Biochemist: The target is a DUF3247 family protein: MNPTAERVFTRPEDIEHLRGQIRELCEGAFVRLTLRDGDVQQGTVSARPQAQVFFGPDGEEGTNATVRLVDPAMDPVGATQREFWLDQIVRIERLDPP

The starting minibinder is: SVEFNNNTTDIGDDTWNVVMGFTDDRTGKSYTNIMIITGAKSWSEAMQVVDLIQFIIYYMIKKGEFSFEKLKEKAKLLEEKFGVDIEMSLIEH

Predicted structure:
Amino acid sequence: MNPTAERVFTRPEDIEHLRGQIRELCEGAFVRLTLRDGDVQQGTVSARPQAQVFFGPDGEEGTNATVRLVDPAMDPVGATQREFWLDQIVRIERLDPP
Amino acid sequence: SVEFNNNTTDIGDDTWNVVMGFTDDRTGKSYTNIMIITGAKSWSEAMQVVDLIQFIIYYMIKKGEFSFEKLKEKAKLLEEKFGVDIEMSLIEH
Repeated sequence: MNPTAERVFTRPEDIEHLRGQIRELCEGAFVRLTLRDGDVQQGTVSARPQAQVFFGPDGEEGTNATVRLVDPAMDPVGATQREFWLDQIVRIERLDPP
Repeated sequence: SVEFNNNTTDIGDDTWNVVMGFTDDRTGKSYTNIMIITGAKSWSEAMQVVDLIQFIIYYMIKKGEFSFEKLKEKAKLLEEKFGVDIEMSLIEH
């Protein structure tokens, strides 16, 4: 049973956009995210997002993904995570050296 | 490096089935960690657990020190932190 999302994507162009975002969100990358509402968030990517099938609000199936950022913590068990849906992200900046 | 391919699904009653495939590119070894997480009340709560498990595996592999026994020890701490039950089994390929 697929989980729900507020927005899902079915068009190839939109799915390719998600894949491009995922390529920028490597495990351990320190990133700055600019969100659709103008908010700016920074943190370390705990896990590379996986594009998955979700049910949208009208019951349609489509693709989306989530990413979680952690503060720089020495112990992953103690880390606090902030979750973002990829459709909410308008800009991704890598802040760590390549 | 390490490559992950995960799938997390709601199987009802606050229970989540997780199939976490990963490959250690340095050794060529591939693994599947199958988890059942019980007590997570939402996608968000389940994924907080899944991503921390993935992060722990990532660091163990980066250090060349992957151990399923140590992973299980860390999972017990996550059970306490989130108030969930985590059952895991590992398949080496």

All structures and outcomes here are predicted rather than measured, and real binding may differ.

Does changing binder threonine 8 to histidine and phenylalanine 55 to arginine tighten or loosen the complex?

Structural biologist: It greatly loosens the modelled complex, leaving no reliable pose. Binder Thr8 makes a backbone hydrogen bond with target Gln52, while helical Phe55 rests against target Ser46, Val70 and Pro76. That largely nonpolar patch may disfavor a charge, though either edit could be responsible.

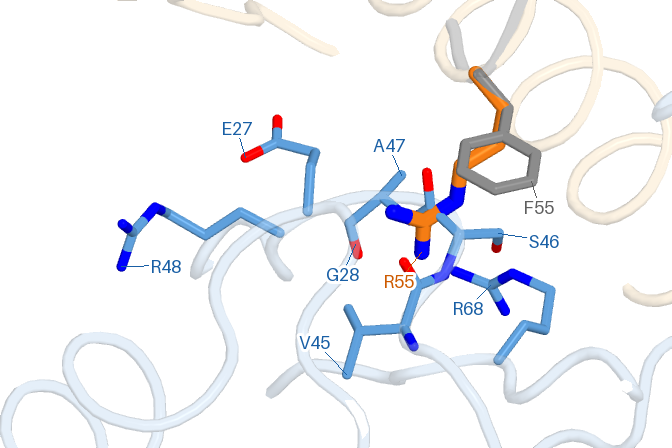
Phenylalanine 55 to arginine on the earlier pose, with the old side chain gray, the new orange, and target residues including Ser46 and Arg68 blue. Dashes in these pictures mark polar contacts in a single prediction; the text follows the consensus of the predictions, so the two can differ.

Biochemist: How do serine 44 to histidine and methionine 47 to glutamine change engagement?

Structural biologist: They strengthen predicted engagement, making this the current lead. His44 keeps serine's hydrogen bond to target Glu83 and adds packing against Glu83 and Trp85, while Gln47 largely gives up contact with target Arg68. The added ring plausibly helps, but neither edit is isolated.

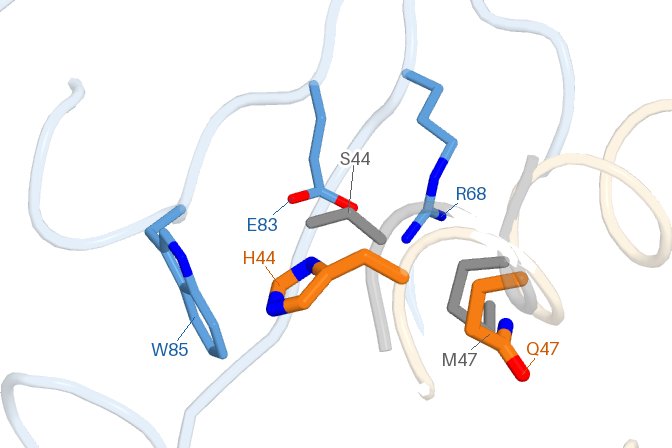
Serine 44 to histidine and methionine 47 to glutamine, beside target Arg68, Glu83 and Trp85.

Biochemist: Which way do asparagine 6 to leucine and aspartate 51 to leucine shift affinity?

Structural biologist: Sharply downward in the prediction, with no dependable placement. Asp51 forms a salt bridge with target Arg68, which leucine cannot replace. That seems likelier to matter than Asn6, whose hydrogen bond to target Gln50 uses backbone.

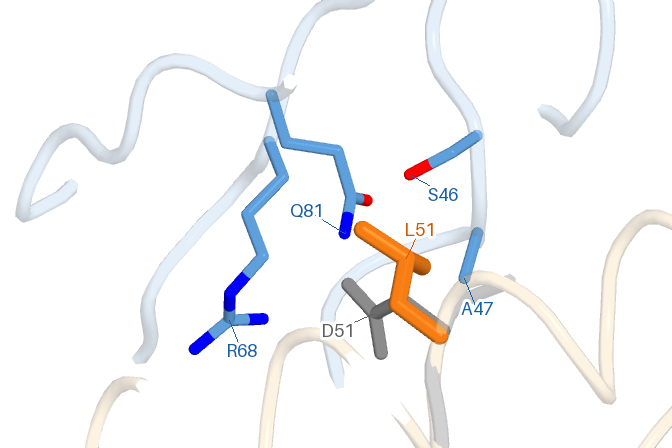
Aspartate 51 to leucine on the earlier pose, near target Ala47 and Arg68.

Biochemist: Weaker or stronger with aspartate 51 to tryptophan and tyrosine 58 to glycine?

Structural biologist: Predicted to be far weaker, with the pose uncertain. Tryptophan puts uncharged bulk beside target Arg68. Glycine removes the ring lying against target Glu27 and Gly28, and may destabilize the binder's first helix.

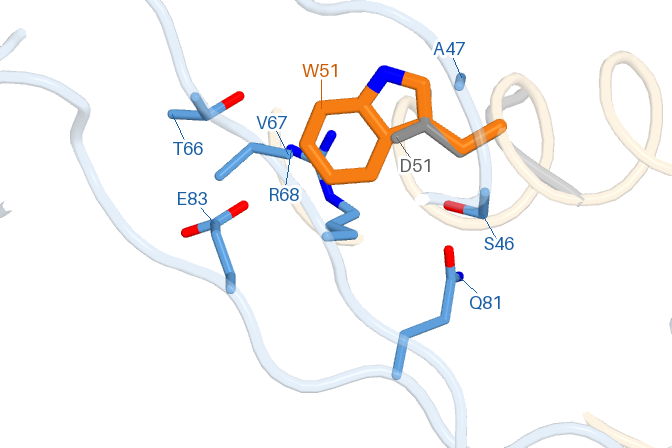
Aspartate 51 to tryptophan on the earlier pose, near target Ser46 and Arg68.

Biochemist: Is the variant with asparagine 6 to tyrosine and histidine 44 to leucine worse or better than the current lead?

Structural biologist: Much worse in the model, which cannot place it reliably. Leucine cannot reproduce histidine's hydrogen bond to target Glu83, and tyrosine might crowd the binder strand beside target Gln50.

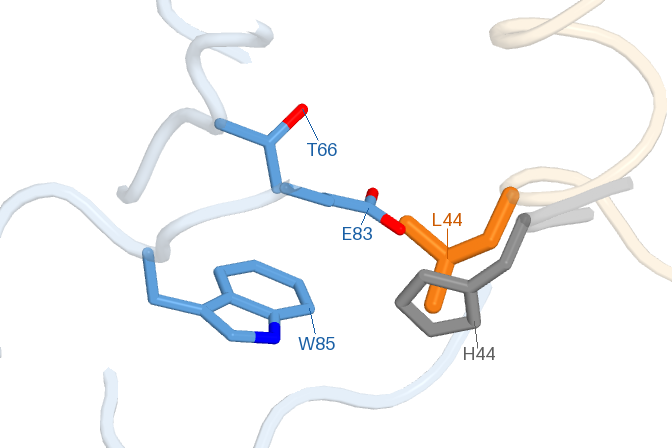
Histidine 44 to leucine, beside target Thr66, Glu83 and Trp85.

Biochemist: Characterise binding with phenylalanine 55 to tyrosine and leucine 77 to methionine.

Structural biologist: Predicted binding is about unchanged, so neither edit is kept. Tyr55 covers the same target residues, Thr44, Ser46, Val70 and Pro76, and binder Met77 still meets target Val77. Similar side chains appear tolerated.

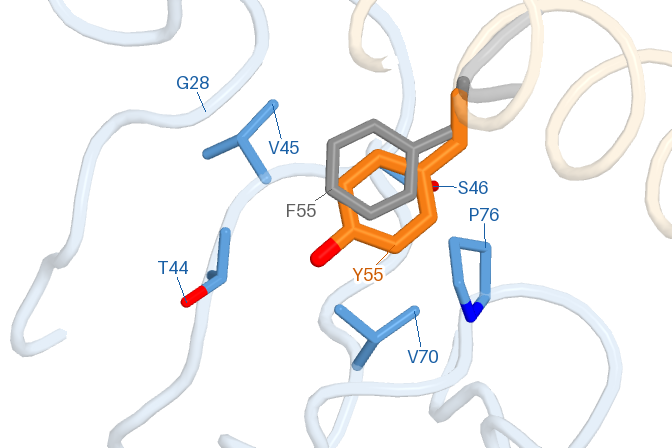
Phenylalanine 55 to tyrosine, among target Thr44, Ser46, Val70 and Pro76.

Biochemist: Do asparagine 6 to proline and phenylalanine 82 to arginine tighten or loosen the complex?

Structural biologist: They tighten the modelled complex, and both carry forward. Pro6 keeps the backbone hydrogen bond to target Gln50 and now nestles against it. Arg82, in the second helix, bonds to target Ala79's backbone, where phenylalanine has no lasting contact. Binder Asp51 gains a hydrogen bond to target Ser46, while binder Gln48 and Lys81 lose theirs to the target. Either edit could supply the benefit.

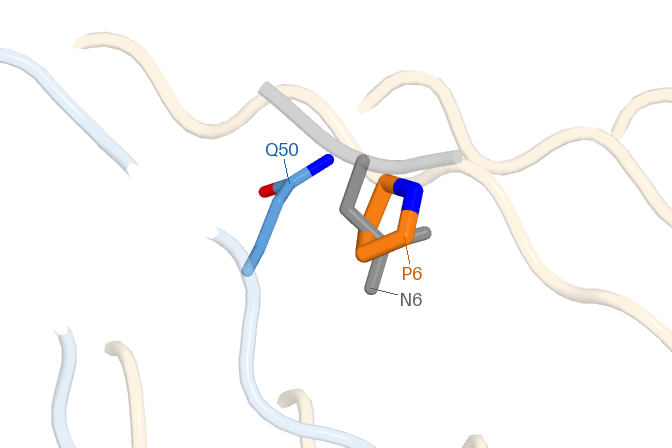
Asparagine 6 to proline, beside target Gln50.

Biochemist: How does engagement respond to asparagine 5 to leucine, histidine 44 to serine, glutamine 47 to methionine and glutamate 65 to valine?

Structural biologist: It is expected to weaken greatly. Ser44 still bonds to target Glu83 but loses the packing there and against Trp85. Binder Gln54 and Tyr58 also lose hydrogen bonds to target Glu27. This fits a useful His44 ring, although positions 5 and 65, with little or no contact, could act indirectly.

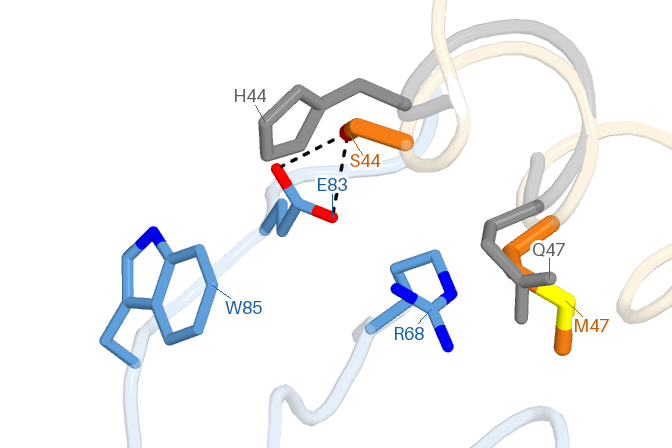
Histidine 44 to serine and glutamine 47 to methionine, beside target Arg68, Glu83 and Trp85.

Biochemist: Predict the affinity shift for aspartate 51 to isoleucine and phenylalanine 55 to serine.

Structural biologist: Computed affinity drops steeply, and no convincing pose emerges. Isoleucine cannot make aspartate's polar links to target Ser46 and Arg68, and serine is probably too small to cover target Val70 and Pro76.

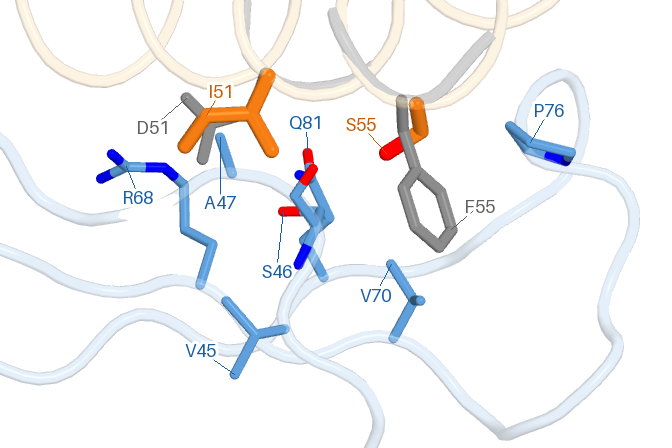
Aspartate 51 to isoleucine and phenylalanine 55 to serine on the earlier pose, near target Arg68, Val70 and Pro76.

Biochemist: Weaker or stronger with phenylalanine 55 to methionine and tyrosine 58 to histidine?

Structural biologist: Neither; predicted binding is similar, and the current lead stays. Met55 retains target Ser46, Val70 and Pro76, suggesting that nonpolar bulk serves without a ring. His58 still touches target Glu27 but lacks tyrosine's hydrogen bond, which seems dispensable here.

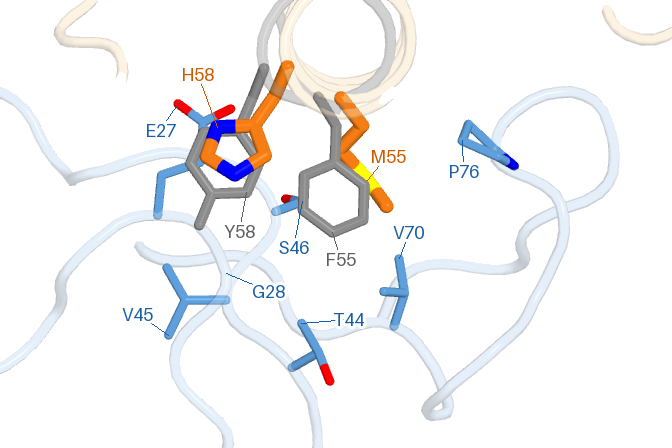
Phenylalanine 55 to methionine and tyrosine 58 to histidine, near target Glu27, Val70 and Pro76.

Biochemist: Is the variant with leucine 52 to isoleucine and isoleucine 56 to tyrosine worse or better?

Structural biologist: Far worse by prediction, without a trustworthy pose. Leu52 lies against target Gln81, and Ile56 against target Pro76. Branching nearer the backbone at 52 or a large ring at 56 may spoil the fit.

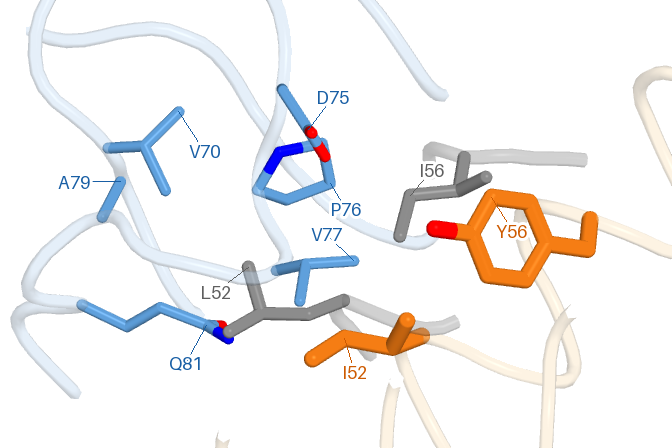
Leucine 52 to isoleucine and isoleucine 56 to tyrosine, near target Pro76 and Gln81.

Biochemist: Characterise binding with isoleucine 56 to leucine and leucine 78 to tyrosine.

Structural biologist: Modelled binding is severely impaired, and placement is unclear. The original side chains meet target Pro76 and Val77 respectively. The replacements are also largely nonpolar, so shape may matter here.

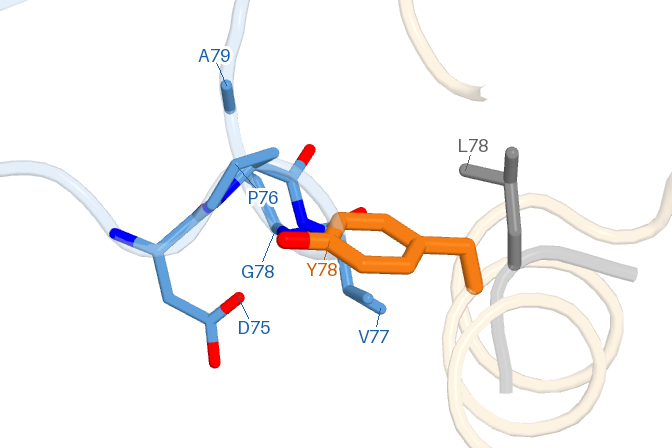
Leucine 78 to tyrosine on the earlier pose, near target Pro76 and Val77.

Biochemist: Do histidine 44 to arginine and glutamine 47 to leucine tighten or loosen the complex?

Structural biologist: They loosen the predicted complex considerably, even though Arg44 forms a salt bridge with target Glu83 and Leu47 leans on target Arg68. Histidine's contact with target Trp85 disappears, as does binder Trp43's with target Thr66. Charge pairing may not compensate for that lost packing.

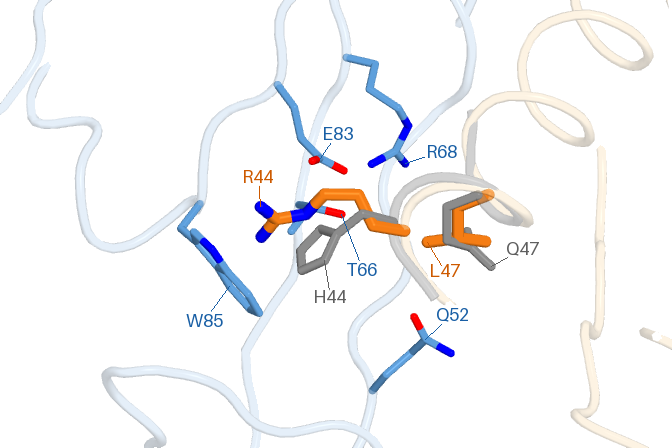
Histidine 44 to arginine and glutamine 47 to leucine, beside target Arg68, Glu83 and Trp85.

Biochemist: How do phenylalanine 4 to methionine and glutamine 54 to asparagine change engagement?

Structural biologist: They greatly weaken computed engagement. Met4 loses phenylalanine's contact with target Glu27, and the shorter Asn54 bonds to target Ser46's backbone instead of Glu27. Binder Tyr58 also loses its bond there, so losing hold of Glu27 is a plausible cause.

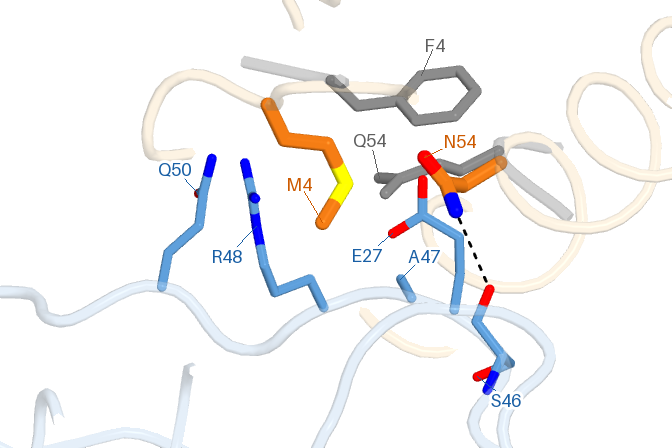
Phenylalanine 4 to methionine and glutamine 54 to asparagine, near target Glu27 and Ser46.

Biochemist: Which way does affinity move with serine 42 to aspartate, tyrosine 59 to glutamine, lysine 74 to glutamine and leucine 77 to lysine?

Structural biologist: Upward in the prediction, and all four are kept. Gln59 settles against target Pro76, which tyrosine only grazes. Binder Lys77 maintains contact with target Val77, presumably through its hydrocarbon stem, while Gln74 mostly withdraws. Binder Arg82 gains a bond to that valine's backbone, and Asp42 has no persistent contact. No single edit can take the credit.

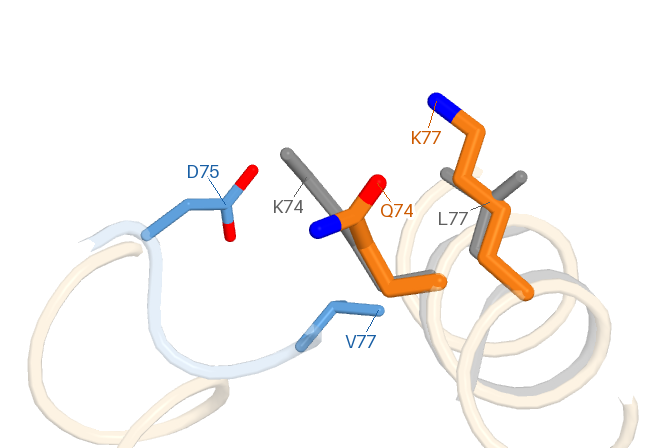
Lysine 74 to glutamine and leucine 77 to lysine, beside target Asp75 and Val77.

Biochemist: Weaker or stronger with tryptophan 43 to histidine and histidine 44 to methionine?

Structural biologist: Much weaker in the model, with no settled pose. Trp43 spans target Pro3, Phe54 and Thr66, probably too broad a surface for histidine. Methionine is also poorly suited to replace His44's hydrogen bond to target Glu83.

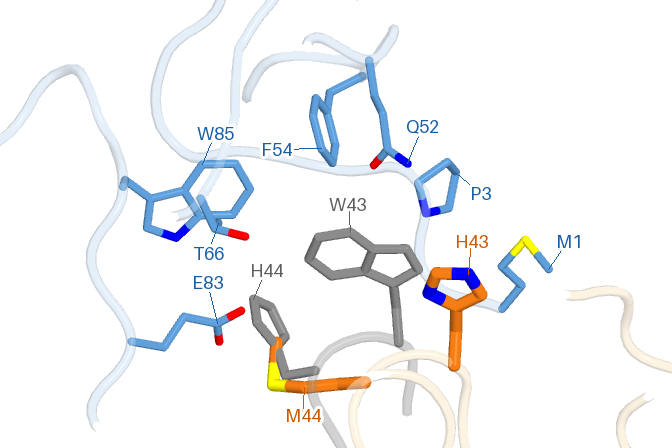
Tryptophan 43 to histidine and histidine 44 to methionine, near target Pro3, Phe54, Glu83 and Trp85.

Biochemist: Which design is best overall?

Structural biologist: The one carrying Pro6, Asp42, His44, Gln47, Gln59, Gln74, Lys77 and Arg82. Its interface is confidently modelled, and it is predicted to bind far better than the start: SVEFNPNTTDIGDDTWNVVMGFTDDRTGKSYTNIMIITGAKDWHEAQQVVDLIQFIIYQMIKKGEFSFEKLKEQAKKLEEKRGVDIEMSLIEH

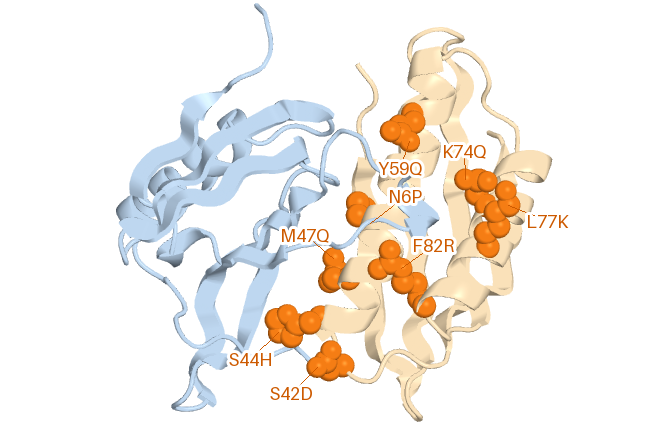
The final complex, with the target pale blue, the binder pale orange and side chains differing from the start as orange spheres.

Biochemist: What does this target want from a binder?

Structural biologist: The predictions favor a first helix offering a broad aromatic at 43, histidine at 44 against target Glu83 and Trp85, and aspartate at 51 for target Arg68. Further along, they favor glutamine at 54 reaching target Glu27, and largely nonpolar bulk at 55, where phenylalanine, tyrosine and methionine all serve.

Binder Leu52, Ile56 and Leu78 supply aliphatic packing along the target stretch from Pro76 to Gln81, while Arg82 bonds to its backbone. Binder Phe4 and Pro6 hold the strand against target Glu27 and Gln50.

Because edits come in groups, these preferences are inferences. Still, the predictions argue against removing the charge at 51, shrinking 43 or 54, replacing His44, putting arginine or serine at 55, stripping 58 to glycine, or placing tyrosine at 56 or 78.